The starting design was an antibody Fv modelled against a DUF6455 domain-containing protein from Rhodospirillales.

Target: MGWFNKLTERVDLMGEMFAQTDALRNFDSFGPTMEGQLRNAMYACAGCQDTEKCKEWLAEGRRHAHPPRFCPNAGRIREFRSLS

Starting design: VH: EVQLQESGPSLVKPSQTLSLTCSVTGDSALFPMISWIRKFPGNKLEYMGYIILGIFTGYHPSLKSRISITRDTSKNQYYLQLNSVTTEDTATYYCARISRGYWGQGTSVTVSS VL: DIVLTQSPATLSVTPGDSVSLSCRASQSIDDDLHWYQQKSHESPRLLIKYTSKLLSGIPSRFSGSGSGTDFTLSINSVETEDFGMYFCQQDVEPPLTFGGGTKLEIK

Structure prediction before any mutation:
Amino acid sequence: MGWFNKLTERVDLMGEMFAQTDALRNFDSFGPTMEGQLRNAMYACAGCQDTEKCKEWLAEGRRHAHPPRFCPNAGRIREFRSLS
Amino acid sequence: EVQLQESGPSLVKPSQTLSLTCSVTGDSALFPMISWIRKFPGNKLEYMGYIILGIFTGYHPSLKSRISITRDTSKNQYYLQLNSVTTEDTATYYCARISRGYWGQGTSVTVSS
Amino acid sequence: DIVLTQSPATLSVTPGDSVSLSCRASQSIDDDLHWYQQKSHESPRLLIKYTSKLLSGIPSRFSGSGSGTDFTLSINSVETEDFGMYFCQQDVEPPLTFGGGTKLEIK
């Protein structure tokens, strides 16, 4: 799998994970701090070794879920959700 | 179900700027990678560029001096701007979630005096 | 840029015939080759990803094979709804490129 193909797949998985965990329920869509956090999240997904687990987890079509422990963004998602 | 829809003018004069909008609905992903593709008369397809996370872009080298792909920060809409158009920019323009195979229906744009 | 060369440009067949469409890459793209169908007045429809992975809802008469630089889309027993344009596409590296297309038309 080429690097661009890998990037496009990981961005899609990240977006689906954020959606099923309500990762951004407490944030505006964009701002300087959010952009940096999104870049870091994308980088974390690009290095992820558990994409098959991720696809299987996401296939459930979850709503308001806690992020799975294998996800490299699990801590980031919990932090985002706790902000009010 | 994911739906993409292009909108914008069907006729643009040479030297003007072509501006198109892609509206995305039904997508469960918060930050889809959105691509713009055009089909010329004669059925040739050209990948124009992409936007990732609403902020990071990549453009076809032949277009990068005059193309801009952006996202509305308050809406789930994406924009294509192509400056200094010529008759060679006449094409059907598509926006797509290309990794998922979701394409808009396309919008036909003619560049003519 | 990675150039994808499709052949033949036009393939005239009778429904029921089996056909093969060729796509050749200018350099190895491993299995990162995808196939689209586009009928008149429609958007491109993704048929196959990664050379041979048939998307959900695509009839089993479609299949893909190949690796490296030489790829084939096969249609076993062409049906009337199969006529149209077929494009290959690579996403190994930017810019993403498409083949020039093969028109499948009724004889």
């Amino acid at each position: 799998m080429g690097w661009f193909n890998k990037l496009t797949e990981r961005v899609d998985l990240m977006g689906e994970m954020f959606a099923q965990t309500d990762a951004l329920r407490n944030f505006d869509s964009f701002g300087p701090t959010m952009e940096g956090q999104l870049r870091n999240a994308m980088y974390a997904c690009a290095g992820c070794q558990d994409t098959e687990k991720c696809k299987e987890w996401l296939a459930e079509g979850r709503r308001h879920a806690h992020p799975p422990r294998f996800c490299p963004n699990a801590g980031r998602i919990r932090e985002f959700r706790s902000l009010s | 179900e994911v739906q993409l829809q292009e909108s914008g003018p069907s006729l643009v004069k040479p030297s003007q700027t072509l501006s198109l909008t892609c509206s995305v609905t039904g997508d469960s992903a918060l930050f889809p990678m959105i691509s713009w593709i055009r089909k010329f008369p004669g059925n040739k397809l050209e990948y124009m560029g992409y936007i990732i996370l609403g902020i990071f872009t990549g453009y076809h080298p032949s277009l990068k001096s005059r193309i801009s792909i952006t996202r509305d920060t308050s809406k789930n809409q994406y924009y294509l701007q192509l400056n200094s158009v010529t008759t060679e920019d006449t094409a059907t323009y598509y926006c797509a979630r290309i990794s998922r195979g979701y394409w808009g229906q396309g919008t036909s744009v003619t560049v003519s005096s | 840029d990675i150039v994808l060369t499709q052949s033949p440009a036009t393939l005239s067949v009778t429904p029921g015939d089996s056909v093969s469409l060729s796509c050749r890459a200018s350099q190895s793209i491993d299995d990162d080759l995808h196939w689209y169908q586009q009928k008149s007045h429609e958007s491109p429809r993704l048929l196959i990803k990664y050379t041979s992975k048939l998307l959900s809802g695509i009839p089993s008469r479609f299949s893909g094979s190949g690796s490296g630089t030489d790829f084939t889309l096969s249609i076993n027993s062409v049906e009337t709804e199969d006529f149209g344009m077929y494009f290959c596409q690579q996403d190994v590296e930017p810019p993403l490129t498409f083949g020039g297309g093969t028109k499948l038309e009724i004889k």

Numbering runs sequentially along each chain; binder residues are labelled VH or VL, and unlabelled residues are the target's. VL sat over the target's N-terminus, from Met1 to Asn5. VH laid hydrophobic side chains from CDR-H1 and CDR-H2 across a helical surface that included Val11, Met14, Leu38 and Met42, while VH Arg97 and VH Ser99 engaged Asp12. All structures and effects described here came from computation, with none measured by experiment.

## Round 1: VH 32 and 100, VL 50

Tyrosine in place of VH Pro32, histidine in place of VH Arg100 and histidine in place of VL Tyr50 were together predicted to be beneficial, and this became the current lead. VH His100 hydrogen-bonded to Asp12, which the arginine had only grazed. VL His50 kept the tyrosine's hydrogen bond to Asn5 without its packing against Met1 and Asn5, and VH Tyr32 made no lasting contact. The new bond may have helped, but it was not tested alone.

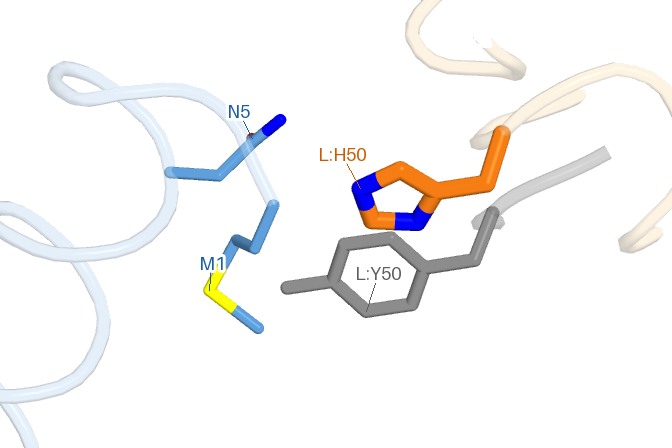
Histidine in place of VL Tyr50 near Met1 and Asn5, with the old side chain gray, the new one orange and target residues blue. These views use one predicted model apiece and draw its polar contacts as dashes; only those that persist from model to model count as bonds in the text.

## Round 2: VH 50, 98 and 99, VL 92

The next variant had lysine in place of VH Tyr50, tyrosine in place of VH Ile98, asparagine in place of VH Ser99 and proline in place of VL Val92. It was predicted to be strongly deleterious and was dropped. The complex could not be modelled reliably. One possible cause was the charge introduced where VH Tyr50 had rested against Trp3 and Leu7.

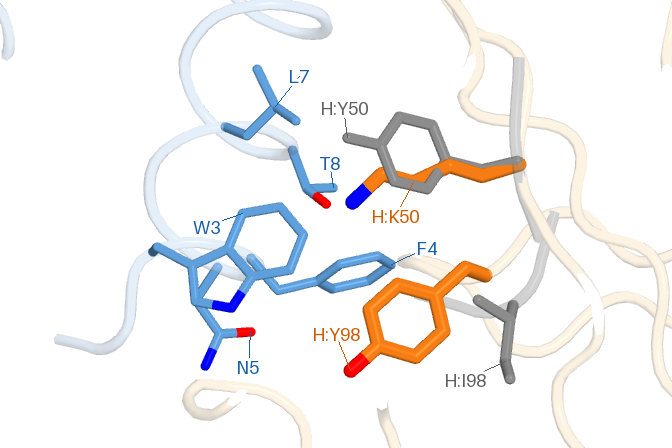
Lysine in place of VH Tyr50 and tyrosine in place of VH Ile98, overlaid on the earlier pose near Trp3, Phe4, Leu7 and Thr8.

## Round 3: CDR-L3

Arginine in place of VL Asp91, aspartate in place of VL Glu93 and asparagine in place of VL Leu96 were predicted to be deleterious, leaving the lead unchanged. VL Arg91 bonded to Asn5 through its backbone but lost the aspartate's contact with Phe4, and VL Asp93 no longer brushed Trp3. VL Asn96 still met Phe4, though an amide probably suited that ring less well than leucine.

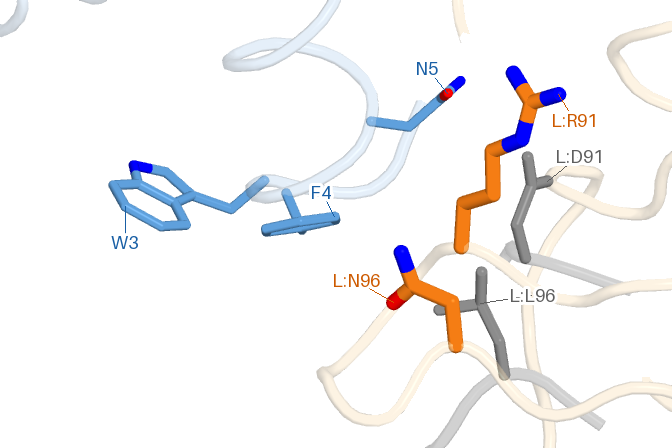
Arginine in place of VL Asp91 and asparagine in place of VL Leu96, beside Trp3, Phe4 and Asn5.

## Round 4: VH 33 and 98

With serine in place of VH Met33 and tyrosine in place of VH Ile98, the predicted effect was deleterious, and neither was kept. The methionine had reached Phe4 and Leu7, whereas the short serine met only Thr8. VH Tyr98 retained Phe4 and added Thr8, but VH Tyr50 lost Trp3 and Leu7. Thinner hydrophobic cover of this helix was a plausible cost.

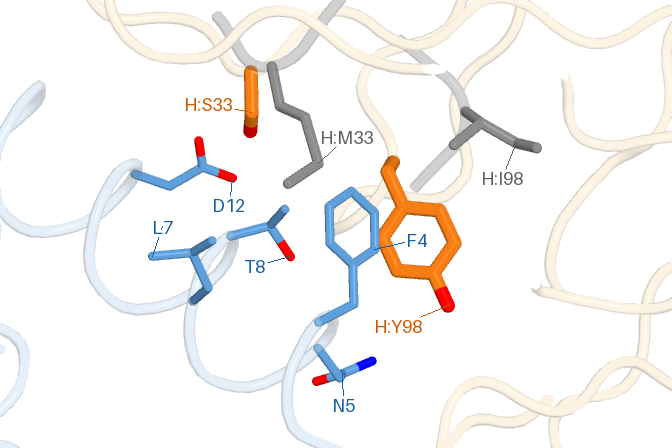
Serine in place of VH Met33 and tyrosine in place of VH Ile98, with Phe4, Leu7 and Thr8.

## Round 5: VH 30 and 56, VL 93

This round combined methionine in place of VH Leu30, tryptophan in place of VH Phe56 and tryptophan in place of VL Glu93. The set was predicted to be deleterious and was discarded. VH Met30 added Leu24 to the Phe27 contact. VH Trp56 gained Leu38 and a hydrogen bond to Glu35 but gave up Tyr43, while VL Trp93 found no stable partner. Elsewhere, contacts with Trp3, Leu7 and Met14 were lost, perhaps offsetting the gains.

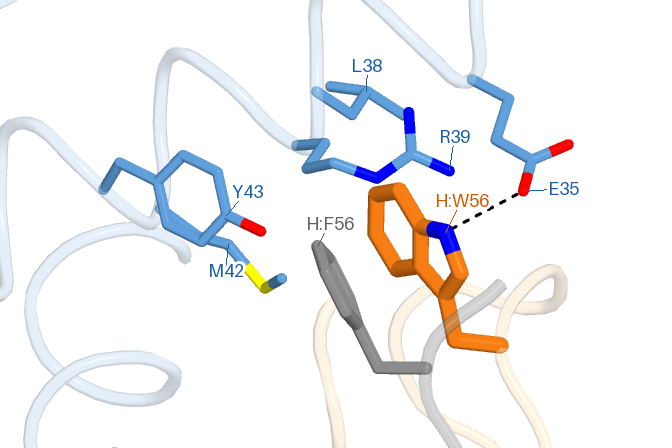
Tryptophan in place of VH Phe56, among Glu35, Leu38, Arg39, Met42 and Tyr43.

## Round 6: VH 30, VL 96

Arginine in place of VH Leu30, paired with proline in place of VL Leu96, was predicted to be beneficial and gave a new lead. The arginine exchanged nonpolar contact with Phe27 for a hydrogen bond to its backbone, and the proline stayed against Phe4. The pose also shifted: VH Phe31 reached Ala19, VH Ile55 reached Phe30, and VH Met33 moved from Phe4 and Leu7 to Thr8. The benefit could have come from either substitution or from the repositioning.

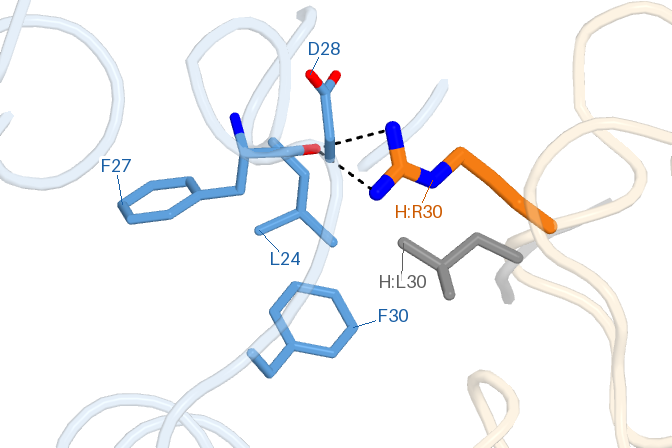
Arginine in place of VH Leu30 near Phe27 and Asp28, with the old binder overlaid on the new pose.

## Round 7: VH 52, 53 and 99

For asparagine in place of VH Ile52, phenylalanine in place of VH Leu53 and tyrosine in place of VH Ser99, the prediction was deleterious, so the lead stood. VH Asn52 kept Val11 but lost Met42, and VH Phe53 left Leu38 for Val11, Gly15 and Met42 while retaining Met14. VH Tyr99 lay along Thr8, Glu9 and Asp12 without the serine's hydrogen bond to Asp12. That loss, or a polar group beside Val11, may have been responsible.

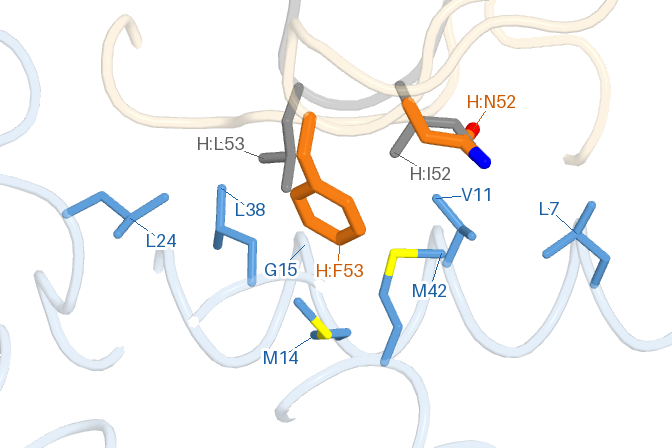
Phenylalanine in place of VH Leu53 and asparagine in place of VH Ile52, near Val11, Met14, Leu38 and Met42.

## Round 8: VH 33, VL 30

Lysine in place of VH Met33 and threonine in place of VL Asp30 were predicted to be strongly deleterious and went no further. No dependable binding mode emerged. VL Asp30 had made no regular contact, whereas VH Met33 had lain against Thr8, so suspicion fell on the lysine's charge next to a largely nonpolar helix face.

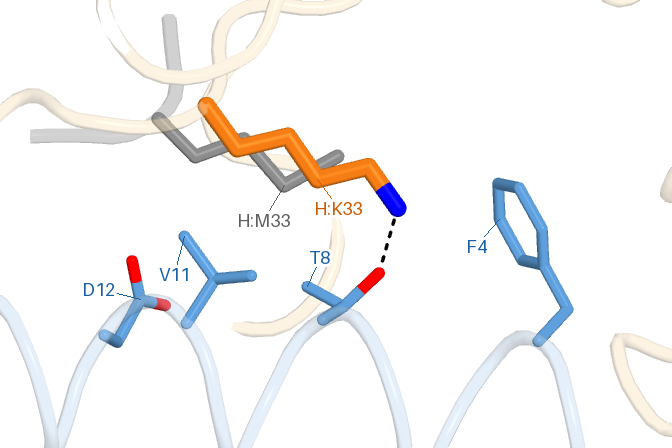
Lysine in place of VH Met33, with Phe4, Thr8, Val11 and Asp12.

## Round 9: VH 32, 56 and 97, VL 94

Here the substitutions were tryptophan in place of VH Tyr32, leucine in place of VH Phe56, valine in place of VH Arg97 and valine in place of VL Pro94. Predicted to be deleterious, they were set aside. VH Leu56 and VL Val94 preserved their predecessors' contacts, and VH Trp32 remained peripheral. VH Val97 lost the arginine's light touch on Asp12 and Glu16, and VH Arg30 lost its bond to Phe27. Removing a positive charge near two acidic residues may have hurt.

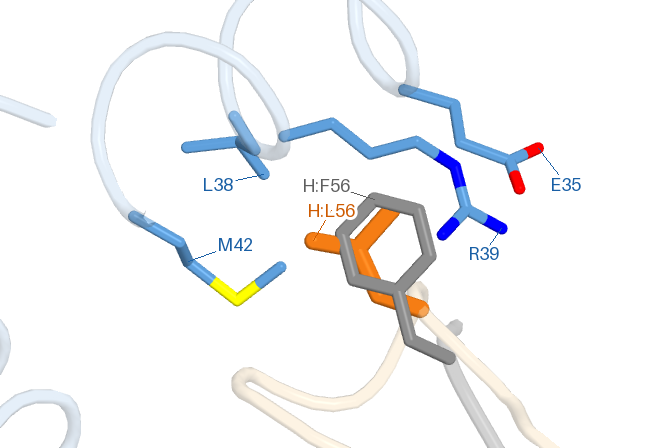
Leucine in place of VH Phe56, beside Glu35, Leu38, Arg39 and Met42.

## Round 10: VH 50, VL 93

Phenylalanine in place of VH Tyr50, together with tryptophan in place of VL Glu93, was predicted to be deleterious and did not displace the lead. VH Phe50 still met Phe4, and VL Trp93 settled against Trp3, which the glutamate had only skimmed. The contacts did not explain the result.

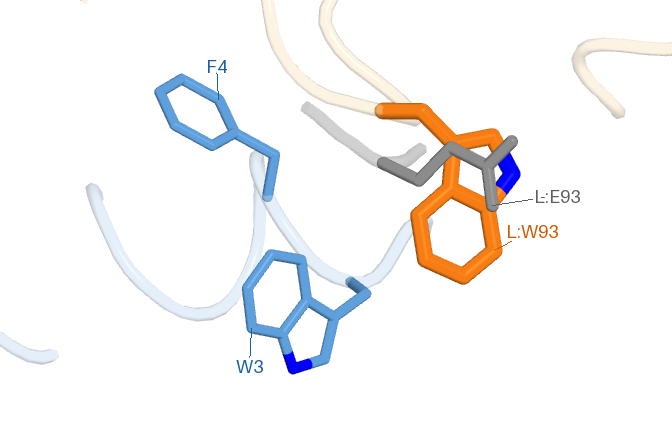
Tryptophan in place of VL Glu93, next to Trp3 and Phe4.

## Round 11: VH 53 and 54, VL 92 and 93

This variant carried tyrosine in place of VH Leu53, asparagine in place of VH Gly54, tyrosine in place of VL Val92 and serine in place of VL Glu93. The combination was predicted to be beneficial and became the current lead. VH Tyr53 held Leu38 and traded Met14 for Phe27, while VH Asn54 hydrogen-bonded to Glu35, which glycine had not engaged. VL Tyr92 kept the backbone bonds to Trp3 and Phe4 and also covered Met1 and Gly2; VL Ser93 stayed marginal. Meanwhile VH Arg30 switched to a salt bridge with Asp28, and VH Phe31 moved onto Val11 and Met14. The gain may have been shared among these changes.

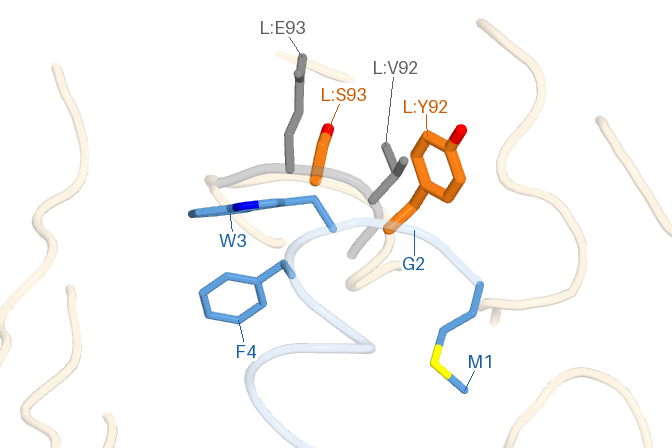
Tyrosine in place of VL Val92 and serine in place of VL Glu93, along Met1, Gly2, Trp3 and Phe4.

## Round 12: VH 53 and 100

Phenylalanine in place of VH Tyr53 and lysine in place of VH His100 had a beneficial predicted effect, and both were carried forward. The ring still lay against Phe27 and Leu38, suggesting that the hydroxyl was dispensable. The lysine, like the histidine, contacted Asp12, but brought a full positive charge. VH Arg97 formed a salt bridge with Asp12, and VH Ile55 gained a backbone hydrogen bond to Arg39. Phenylalanine had also occupied VH 53 in round 7, with different contacts, so its value probably depended on its neighbours.

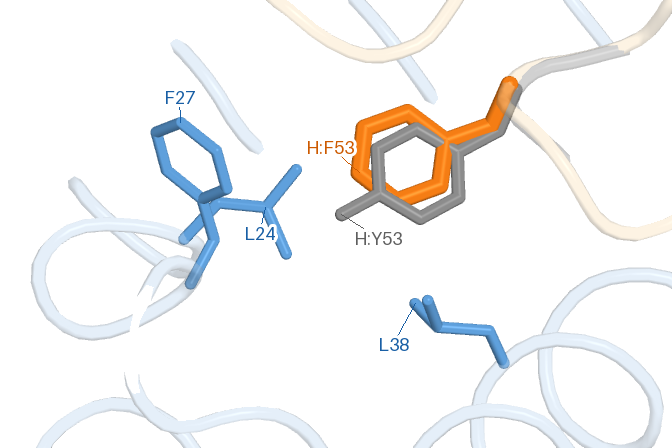
Phenylalanine in place of VH Tyr53, with Leu24, Phe27 and Leu38.

## Round 13: CDR-H2

Tyrosine in place of VH Ile52 and leucine in place of VH Phe56 were predicted to be strongly deleterious, and the lead was retained. VH Tyr52 bonded to the Val11 backbone and reached Met14 but lost Leu7. VH Phe31 lost Val11, Met14 and Met42, possibly crowded out by the new ring. The smaller VH Leu56 kept Met42 while surrendering Arg39 and Tyr43.

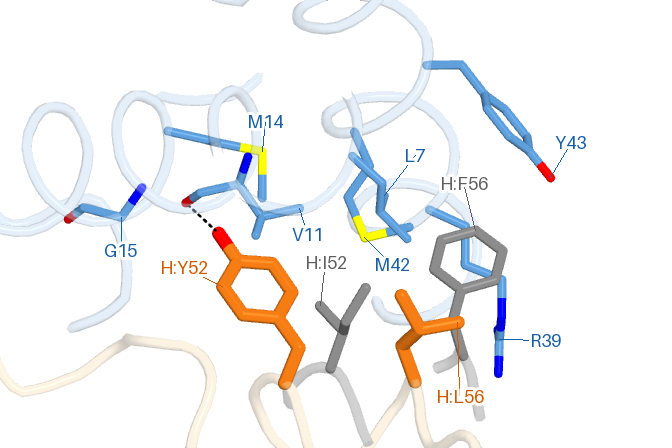
Tyrosine in place of VH Ile52 and leucine in place of VH Phe56, near Val11, Met14, Arg39, Met42 and Tyr43.

## Round 14: VH 99, VL 94

With methionine in place of VH Ser99 and lysine in place of VL Pro94, the prediction was strongly deleterious, and the pair was rejected. The methionine touched Thr8 but could not replace the serine's hydrogen bond to Asp12. The lysine kept Trp3 and lost Phe4, probably a poor exchange for a compact nonpolar ring beside two aromatics.

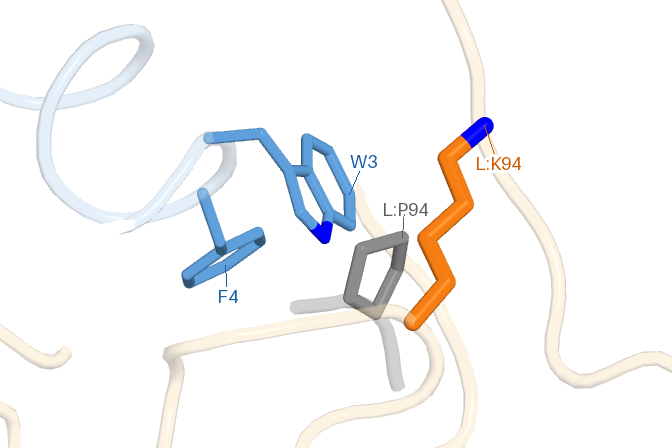
Lysine in place of VL Pro94, beside Trp3 and Phe4.

## Round 15: VL 30 and 96

Tyrosine in place of VL Asp30, with tryptophan in place of VL Pro96, was predicted to be strongly deleterious and was not adopted. The tyrosine lost the aspartate's hydrogen bond to the Met1 backbone. The tryptophan still met Phe4, but VL Tyr92 lost its backbone bonds to Trp3 and Phe4, suggesting that the added bulk disturbed CDR-L3.

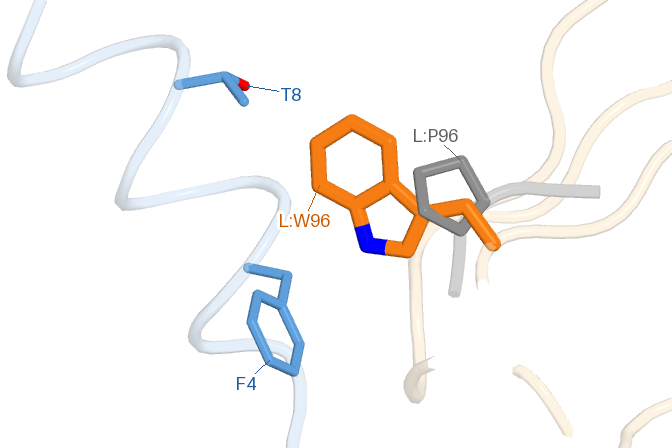
Tryptophan in place of VL Pro96, near Phe4 and Thr8.

## What the predictions favor

The best design was the round 12 lead, which kept the surviving substitutions from rounds 1, 6, 11 and 12. It was predicted to be far better than the start, with a confidently modelled interface.

Final design: VH: EVQLQESGPSLVKPSQTLSLTCSVTGDSARFYMISWIRKFPGNKLEYMGYIIFNIFTGYHPSLKSRISITRDTSKNQYYLQLNSVTTEDTATYYCARISKGYWGQGTSVTVSS VL: DIVLTQSPATLSVTPGDSVSLSCRASQSIDDDLHWYQQKSHESPRLLIKHTSKLLSGIPSRFSGSGSGTDFTLSINSVETEDFGMYFCQQDYSPPPTFGGGTKLEIK

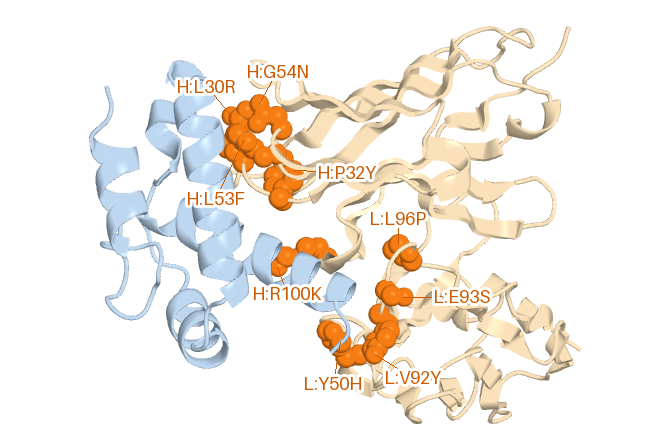
The final complex, with the target pale blue, the binder pale orange and side chains that differ from the start as orange spheres.

Across the target's helices, the predictions favored a hydrophobic VH surface: Phe31 and Ile52 at Val11, Met33 and Tyr50 at Phe4, Phe53 at Phe27 and Leu38, and Ile55 and Phe56 at Arg39, with the latter also covering Met42 and Tyr43. The acidic residues suited hydrogen-bond donors and positive charge, with VH Arg97, VH Ser99 and VH Lys100 around Asp12, and VH Asn54 at Glu35. At the N-terminus, the favored VL had compact prolines at 94 and 96 against Phe4, Tyr92 bonded through its backbone, and polar side chains at 30, 32, 50 and 91 pairing with Asn5 or the exposed backbone.

Although no substitution was tested alone, the predictions argued against charged or polar replacements for VH Met33, VH Ile52 and VL Pro94, lysine at VH 50, anything larger than serine at VH 99, changes to VH Phe56, and bulky aromatics at VH 52, VL 93 or VL 96.